Design review of an antibody Fv against a rhodanese-like protein

The target is a rhodanese-like domain-containing protein from Clostridioides difficile: MSVIKIEKALKLDKVIFVDVRTEGEYEEDHILNAINMPLFKNNEHNDVGTIYKMQGKHEAIQKGFDYVSYKLKDIYLQAAELALNYDNIVIYCARGGMRSGSIVNLLYH

The starting Fv, with each chain numbered sequentially, is: VH: QVQLKESGPGLVQPSQTLSLTCTVSGFSLTKNSVNWVRQATGRGLEWMGGVTAIDYARYNSALKSRLTITRDTSKSQVFLKMHSLQSEDTATYYCARKPPPGPDSINGFDAWGQGTTVTVSS VL: DIQMTQSPASLSASLGETVTIECRASEDISNKLAWYQQKPGKSPQLLIYNAKNLATGVPSRFSGSGSGTQYSLKINSLQSEDVASYFCQHNYFLRSTFGGGTKLELK

Predicted starting complex, target first:
Amino acid sequence: MSVIKIEKALKLDKVIFVDVRTEGEYEEDHILNAINMPLFKNNEHNDVGTIYKMQGKHEAIQKGFDYVSYKLKDIYLQAAELALNYDNIVIYCARGGMRSGSIVNLLYH
Amino acid sequence: QVQLKESGPGLVQPSQTLSLTCTVSGFSLTKNSVNWVRQATGRGLEWMGGVTAIDYARYNSALKSRLTITRDTSKSQVFLKMHSLQSEDTATYYCARKPPPGPDSINGFDAWGQGTTVTVSS
Amino acid sequence: DIQMTQSPASLSASLGETVTIECRASEDISNKLAWYQQKPGKSPQLLIYNAKNLATGVPSRFSGSGSGTQYSLKINSLQSEDVASYFCQHNYFLRSTFGGGTKLELK
């Protein structure tokens, strides 16, 4: 896995973009032709945000891991299925309309 | 033309093992998943499980302990094997295709077999 | 497993009416929701996927809506060929669950 700027990622051959933000964030705005594989459901994202405000960063991180850990196998298996049809899988966690110089993670093959 | 067809015994005795075959044509098992769904007479649809294009099987939690789904891509066949049959397993059994994930892909069971009826008699 | 609760279980309506069928998921399924129509003696047929996308060949009088845990199927201007059972289904990740179904009949 490597980090790549979005301008370079958009030029990749046989590429699929995977948006790991919530469904609400994805519906609001996303990279054209991206698919959504949320790390957090909308309610989980809101809960972690509330914990951050009320209890602090450390407690929010712990709750975040609680929500995500059981989903990781399913995310991997879906990505493995995508790899049958795409050479490059670009995973991003920021809005698709970001300015030049934005960085996305690349999960290759 | 995308087609799926279920085959197997129509009548089985309690405690025996059910073996069904889904034979597919018009699409590749290495690029599509196949799922098994059953329906008791006058009842709703129950997803039993399926096998993905990468040969990963997953099951309805209620059936997992007695259900195995496998495939043979060279024969274009998907198999269902379910142990310890009981009368409530009497149903019509369907296999159905789910296309691979992708931005323009259908996220649903877009092709179904005609179904095969299995009766579990005492 | 994610549970899918469908309501009503049965529905009677007149030709030309608009009907709505509800589907509730026990947890957020991120719009990974499909609707199927099953006529008597036939296999199910896909109507809608990803909550609101019509499958090929499905008349535009069918529409889907909703998000999160709450979804709806709407049939505008009911026709006689719409007499069928309707099922919702989640396809959240690699698993699936169907709703209990709604039997639609003409008055």

Every structure and binding effect described here is computed, not measured.

Round 1 changes L:serine 30 to glutamate and L:asparagine 31 to lysine (H: and L: mark the antibody's heavy and light chains; target residues have no prefix). When these enter the starting design, predicted binding improves, and both are kept. L:Lys31 trades a hydrogen bond to Glu23 for salt bridges with Glu23 and Glu27, while L:Glu30 keeps the Glu23 contact and adds Pro38. Elsewhere, H:Tyr56 gains a hydrogen bond to Lys73 and H:Arg58 a salt bridge with Asp74. Positive charge plausibly suits the two glutamates, though neither replacement is tested alone.

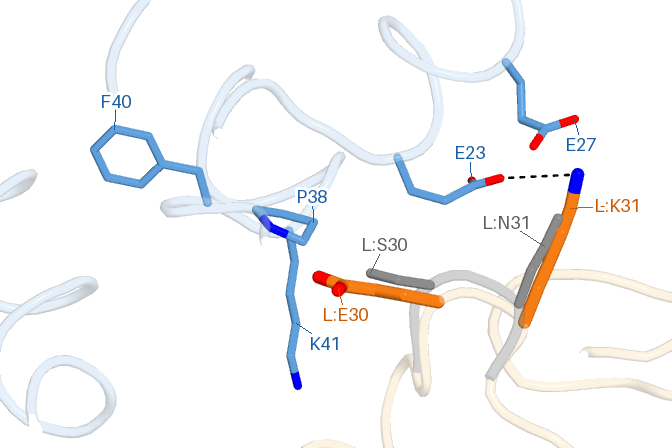
L:serine 30 to glutamate and L:asparagine 31 to lysine, with old side chains gray, new ones orange, and target residues including Glu23, Glu27 and Pro38 blue. Dashes in these pictures mark polar contacts in a single prediction; the description keeps to bonds found in a majority of the models.

Round 2 changes H:isoleucine 54 to arginine, H:tyrosine 56 to tryptophan, L:glutamate 30 to tyrosine and L:phenylalanine 93 to serine. The model suggests that affinity falls far below that of the best design so far. The old residues touch Glu23, Pro38 and the stretch from Lys73 to Leu84. The variant cannot be placed reliably on the target, so there are no new contacts to explain the loss.

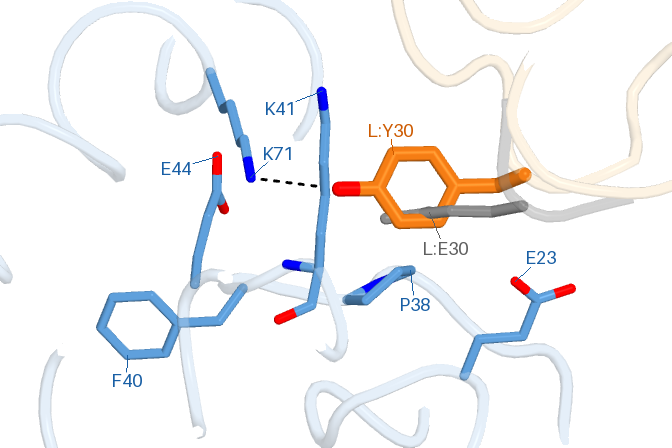
L:glutamate 30 to tyrosine, with Glu23, Pro38 and Lys41.

Round 3 changes H:threonine 30 to lysine and H:proline 101 to leucine. This variant is predicted to bind more favorably than the best design so far and takes its place. H:Leu101 keeps proline's packing against Glu81 and Leu82 and also reaches Gln78, whereas H:Lys30, like the threonine, only grazes Leu84. L:Lys52 gains a salt bridge with Glu27. Leucine's longer reach may contribute, but its share is not isolated.

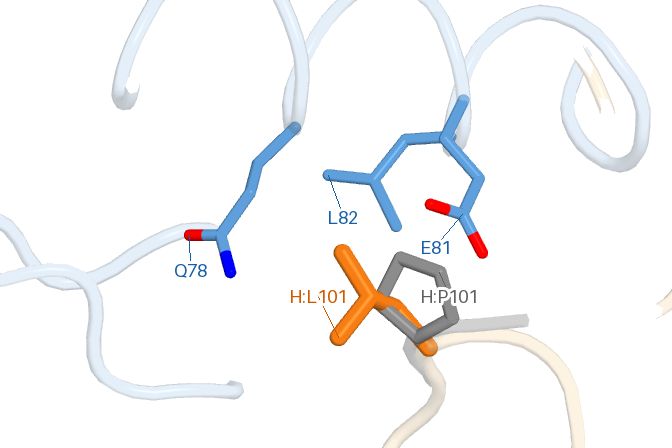
H:proline 101 to leucine, with Gln78, Glu81 and Leu82.

Round 4 changes H:isoleucine 54 to valine and L:phenylalanine 93 to tyrosine. With these introduced, predicted binding holds steady, and neither is kept. The shorter valine retains Ala80 and Leu84 but loses Leu77 and Glu81. Tyrosine lies against Asp74, Ile75 and Gln78, as phenylalanine does, and adds a hydrogen bond to the Pro38 backbone. The loss and gain may cancel.

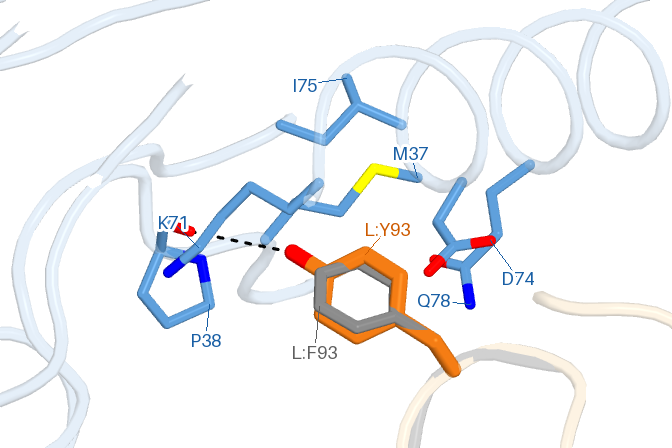
L:phenylalanine 93 to tyrosine, with Pro38, Asp74, Ile75 and Gln78.

Round 5 changes H:alanine 57 and L:phenylalanine 93 to leucine. Modelled affinity stays about where it was, and the pair is set aside. Neither residue at H:57 has a lasting target contact. L:Leu93 keeps Asp74 and exchanges Ile75 and Gln78 for Lys71, suggesting that a ring is dispensable in this setting.

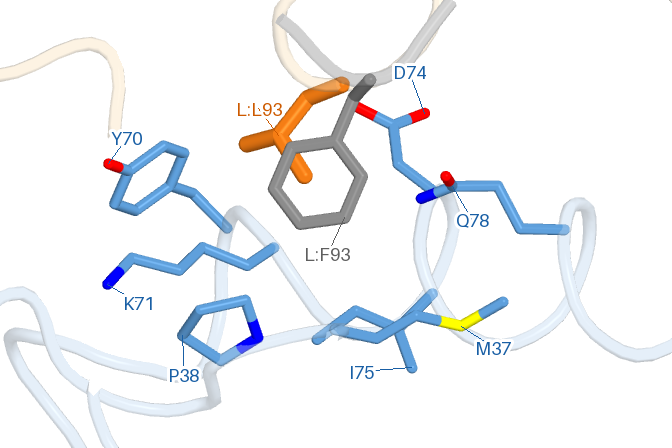
L:phenylalanine 93 to leucine, with Lys71, Asp74, Ile75 and Gln78.

Round 6 changes H:isoleucine 54 to tyrosine, H:proline 100 to isoleucine, H:glycine 102 to alanine and L:phenylalanine 93 to isoleucine. From simulations of the complex, the variant is expected to bind less favorably than the best design so far. H:Tyr54 loses Leu77 and Glu81, L:Ile93 shifts as the leucine did, and H:Ala102 stays peripheral. H:Ile100 picks up Glu81, and other heavy-chain contacts form with Glu81 and Asn85. These gains may be outweighed as H:Leu101 loses Gln78 and Leu82 and L:Lys52 loses its salt bridge.

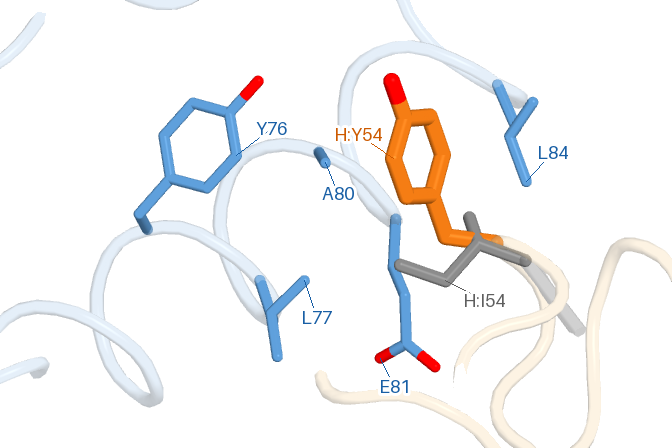
H:isoleucine 54 to tyrosine, with Leu77, Ala80, Glu81 and Leu84.

Round 7 changes H:proline 100 to tyrosine and L:glutamate 27 to leucine. When both enter the best design so far, computed binding declines. H:Tyr100 rests against Asn85, which proline only brushes, but leucine cannot keep the salt bridge from L:Glu27 to Lys41. Losing that pair may be the cost, even though Lys41 finds a new salt bridge with L:Glu30 and a hydrogen bond with L:Tyr92.

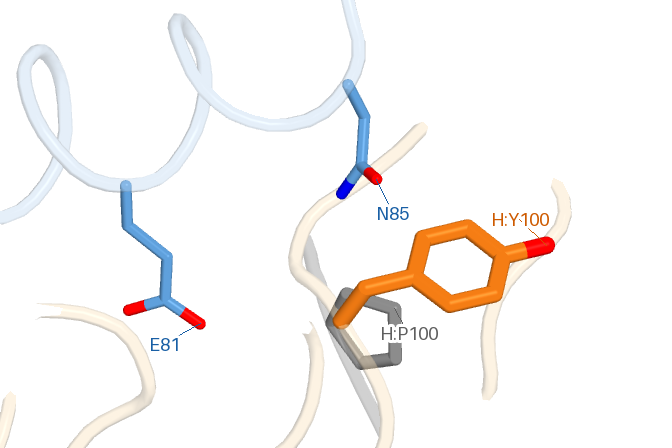
H:proline 100 to tyrosine, with Glu81 and Asn85.

Round 8 changes H:glycine 102 to alanine and L:tyrosine 92 to phenylalanine. The model suggests that this leaves affinity lower than before. The contacts do not show why: alanine skims Ile35 and Tyr86 as glycine does, and either ring at L:92 lies against Lys41.

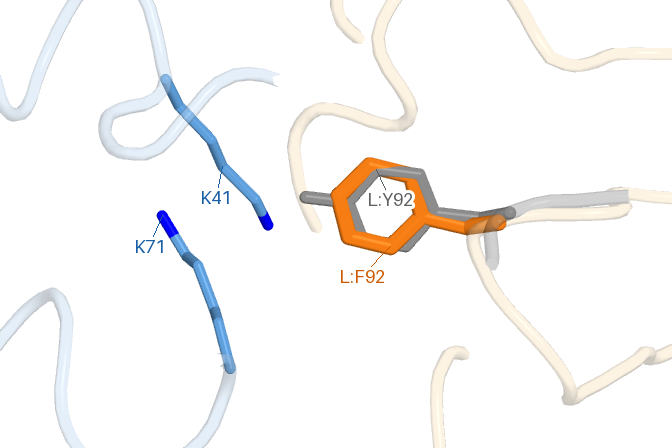
L:tyrosine 92 to phenylalanine, with Lys41 and Lys71.

Round 9 changes H:alanine 53 to proline, H:leucine 101 to proline, H:aspartate 104 to asparagine and L:lysine 31 to asparagine. In simulations, predicted binding is less favorable than for the best design so far. H:Pro53 firms up a faint contact with Glu81, and H:104 still has no steady partner. The two reversions give up the Gln78 contact at H:101 and both salt bridges at L:31, a likely source of the decline that agrees with rounds 1 and 3.

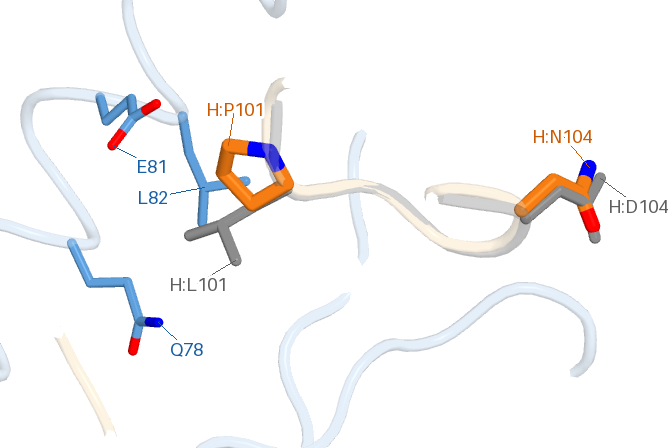
H:leucine 101 to proline and H:aspartate 104 to asparagine, with Gln78, Glu81 and Leu82.

Round 10 changes H:serine 105 to tryptophan and L:glutamate 30 to glycine. With both in place, predicted binding is essentially unchanged, and neither is kept. Tryptophan just reaches Gln78, where serine has no stable contact. Glycine gives up packing against Glu23, Pro38 and Lys41, which suggests that the L:Glu30 side chain contributes little, unless tryptophan compensates.

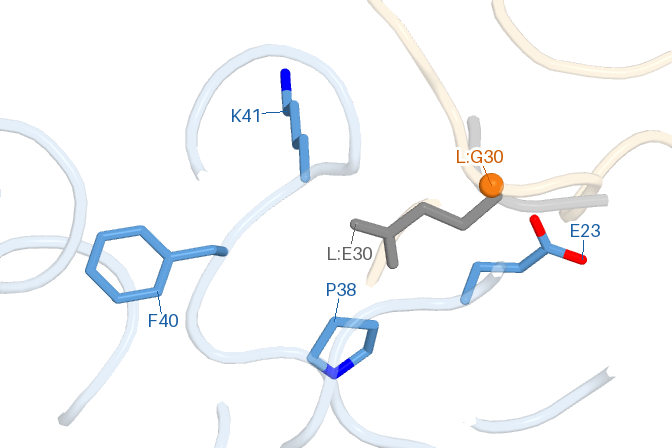
L:glutamate 30 to glycine, with Glu23, Pro38 and Lys41.

Round 11 changes H:alanine 53 to proline, H:lysine 98 to glutamate, L:phenylalanine 93 to tyrosine and L:arginine 95 to leucine. The model puts affinity higher than before, and all four are carried forward. L:Tyr93 leaves Asp74 and Ile75 to lie along Leu77, Gln78 and Glu81, hydrogen bonding to Glu81. That glutamate also gains packing from H:Pro53 and a hydrogen bond from the H:Leu101 backbone.

H:98 and L:95 make no persistent target contact before or after, but may influence loop shape or overall charge. The same tyrosine sits differently in round 4, and the same proline appears in round 9, both without a gain, so the benefit seems to depend on the combination.

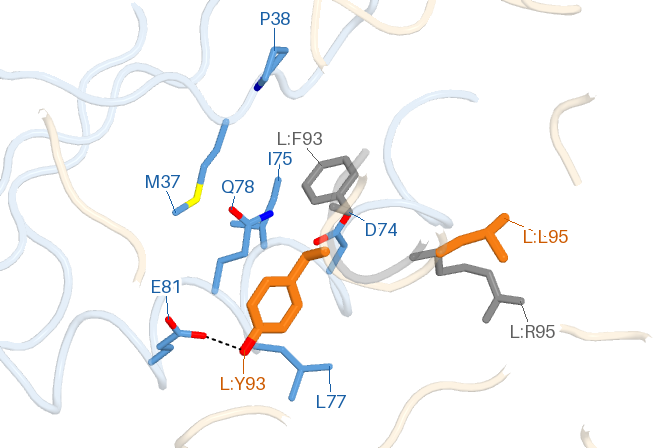
L:phenylalanine 93 to tyrosine and L:arginine 95 to leucine, with Leu77, Gln78 and Glu81.

Round 12 changes H:leucine 101 to isoleucine and L:tyrosine 93 to tryptophan. The variant is predicted to bind less favorably than the best design so far. Isoleucine keeps leucine's packing partners but loses the backbone hydrogen bond to Glu81. Tryptophan leaves Leu77 and Glu81 for Met37, Pro38, Asp74 and Ile75. Its broader packing apparently cannot repay the lost bonds to Glu81.

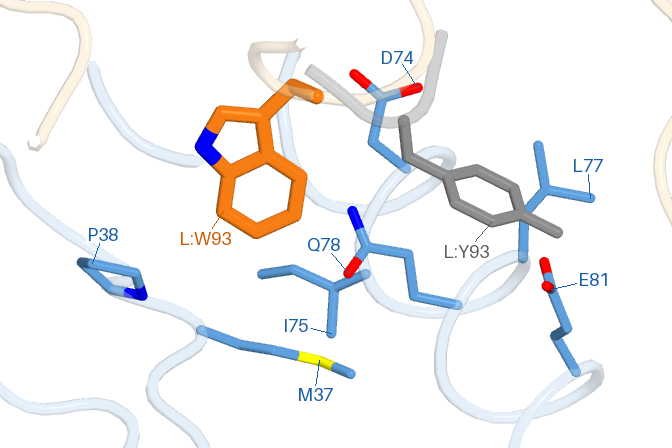
L:tyrosine 93 to tryptophan, with Met37, Pro38, Asp74 and Glu81.

Round 13 changes L:aspartate 28 to glycine and L:tyrosine 92 to leucine. When these are introduced, predicted binding weakens. Glycine preserves the backbone hydrogen bond from L:28 to Lys41, but leucine loses the one L:Tyr92 now makes to that lysine. The H:Leu101 bond to Glu81 also goes, and L:Glu30 sits near the like charge of Glu23. Any of these could contribute.

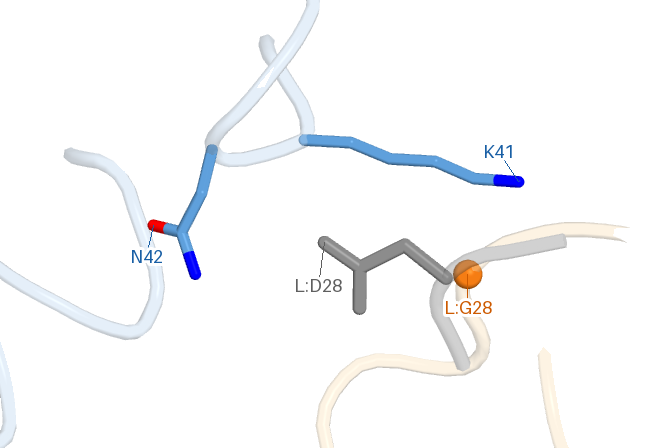
L:aspartate 28 to glycine, with Lys41 and Asn42.

Round 14 changes H:isoleucine 54 to methionine and H:tyrosine 56 to proline. Modelled affinity ends up far lower than before. Methionine loses Leu77, while proline gives up all contact with Lys73 and scarcely reaches Leu77. Both H:Leu101 and L:Tyr93 lose their hydrogen bonds to Glu81. Proline restricts the backbone, so it may distort the loop as well as removing the aromatic ring.

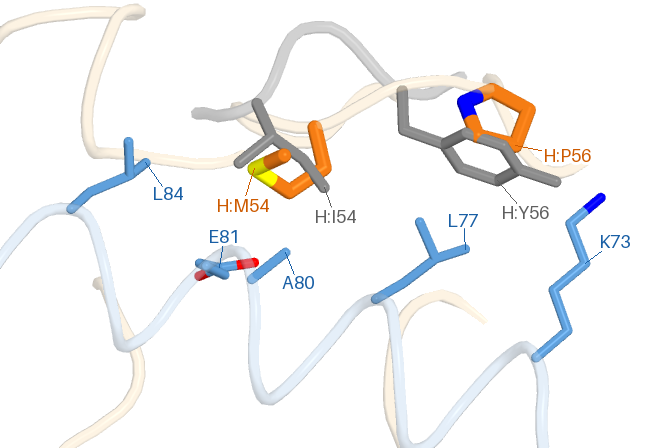
H:isoleucine 54 to methionine and H:tyrosine 56 to proline, with Lys73, Leu77 and Leu84.

Round 15 changes H:tyrosine 56 to glutamate and L:aspartate 28 to threonine. This variant's computed binding is less favorable than that of the best design so far. Glutamate keeps Leu77 but, despite its opposite charge, does not engage Lys73. Threonine retains the backbone bond to Lys41 and adds packing there. New polar contacts elsewhere seem not to offset the loss of Lys73 and of the H:Leu101 bond to Glu81.

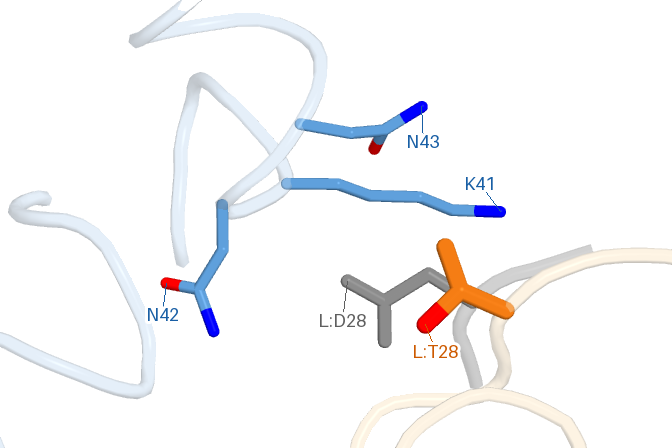
L:aspartate 28 to threonine, with Lys41, Asn42 and Asn43.

Round 16 changes H:tyrosine 56 to arginine and L:lysine 32 to tyrosine. With this pair added, computed binding declines. L:Tyr32 turns a glancing contact with Asn36 into a hydrogen bond to its backbone. Arginine still touches Leu77, but puts positive charge beside Lys73 in place of a hydrogen bond, which is probably unfavorable. H:Leu101 again loses its bond to Glu81.

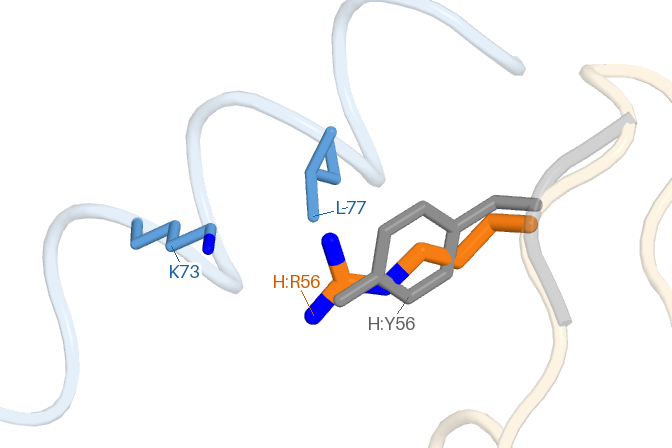
H:tyrosine 56 to arginine, with Lys73 and Leu77.

Round 17 changes L:lysine 31 to arginine and L:tyrosine 93 to phenylalanine. The model suggests a large drop in affinity. Arginine keeps both salt bridges with Glu23 and Glu27. Phenylalanine, lacking the hydroxyl, moves from Leu77, Gln78 and Glu81 to Lys71 and Asp74, and the hydrogen bonds to Glu81 from L:93 and H:101 vanish. This points toward the missing hydroxyl, although arginine cannot be cleared.

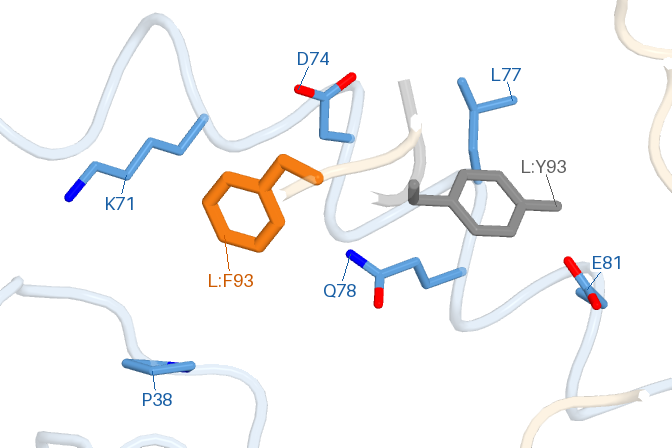
L:tyrosine 93 to phenylalanine, with Lys71, Asp74 and Glu81.

Round 18 changes H:tyrosine 56 to tryptophan and L:aspartate 28 to serine. In simulations, the variant is predicted to bind less favorably than the best design so far. Serine preserves the backbone bond to Lys41. Tryptophan still covers Lys73 and Leu77 but lacks tyrosine's hydrogen bond, and the H:Leu101 bond to Glu81 is lost too. Aromatic packing alone may therefore be insufficient at H:56.

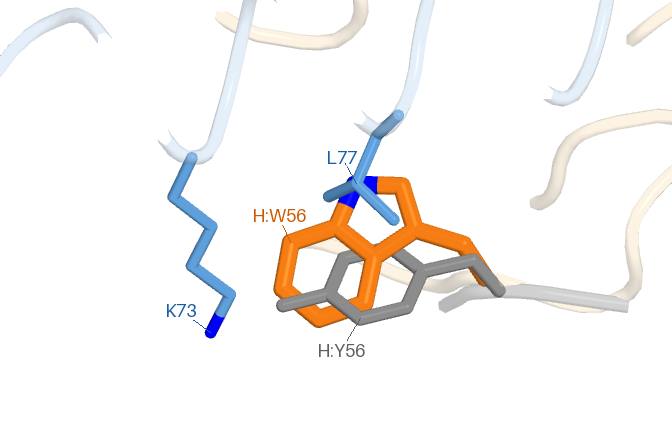
H:tyrosine 56 to tryptophan, with Lys73 and Leu77.

The best design overall comes from round 11 and also carries the replacements of rounds 1 and 3. It is predicted to bind far better than the start, with moderate confidence in the modelled interface. Its sequence is: VH: QVQLKESGPGLVQPSQTLSLTCTVSGFSLKKNSVNWVRQATGRGLEWMGGVTPIDYARYNSALKSRLTITRDTSKSQVFLKMHSLQSEDTATYYCAREPPLGPDSINGFDAWGQGTTVTVSS VL: DIQMTQSPASLSASLGETVTIECRASEDIEKKLAWYQQKPGKSPQLLIYNAKNLATGVPSRFSGSGSGTQYSLKINSLQSEDVASYFCQHNYYLLSTFGGGTKLELK

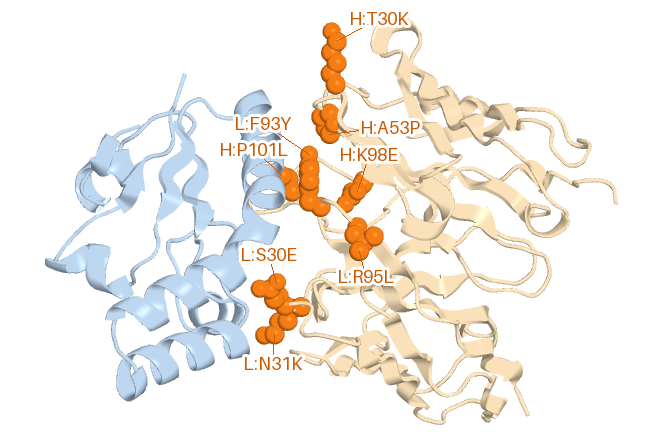
The final complex, with the target pale blue, the antibody pale orange, and side chains that differ from the start as orange spheres.

The predictions favor a binder that covers the target's helical face from Lys73 to Leu84 with nonpolar packing and well-placed hydrogen bonds. That means isoleucine at H:54 against Leu77, Ala80 and Leu84, tyrosine at H:56 bonding to Lys73, and H:Pro53, H:Leu101 and L:Tyr93 gathered around Glu81. This last arrangement appears together with H:Glu98 and L:Leu95, so the set is best kept whole. H:Pro103, against Ile16, Asn33 and Ile35, and L:Leu94, against Asp74 and Leu77, add packing but are never varied.

Beyond that face, the predictions favor complementary charge: lysines at L:31 and L:52 for the acidic patch of Glu23 and Glu27, and L:Glu27 for Lys41, supported by L:Tyr92 and the L:28 backbone. L:30 appears more tolerant. Designs that replace H:Tyr56 or L:Tyr92, remove the charge at L:27 or L:31, or break the hydrogen bonds to Glu81 are predicted to bind worse, even when they add contacts elsewhere. Because every round combines replacements, these preferences for single positions remain inferences.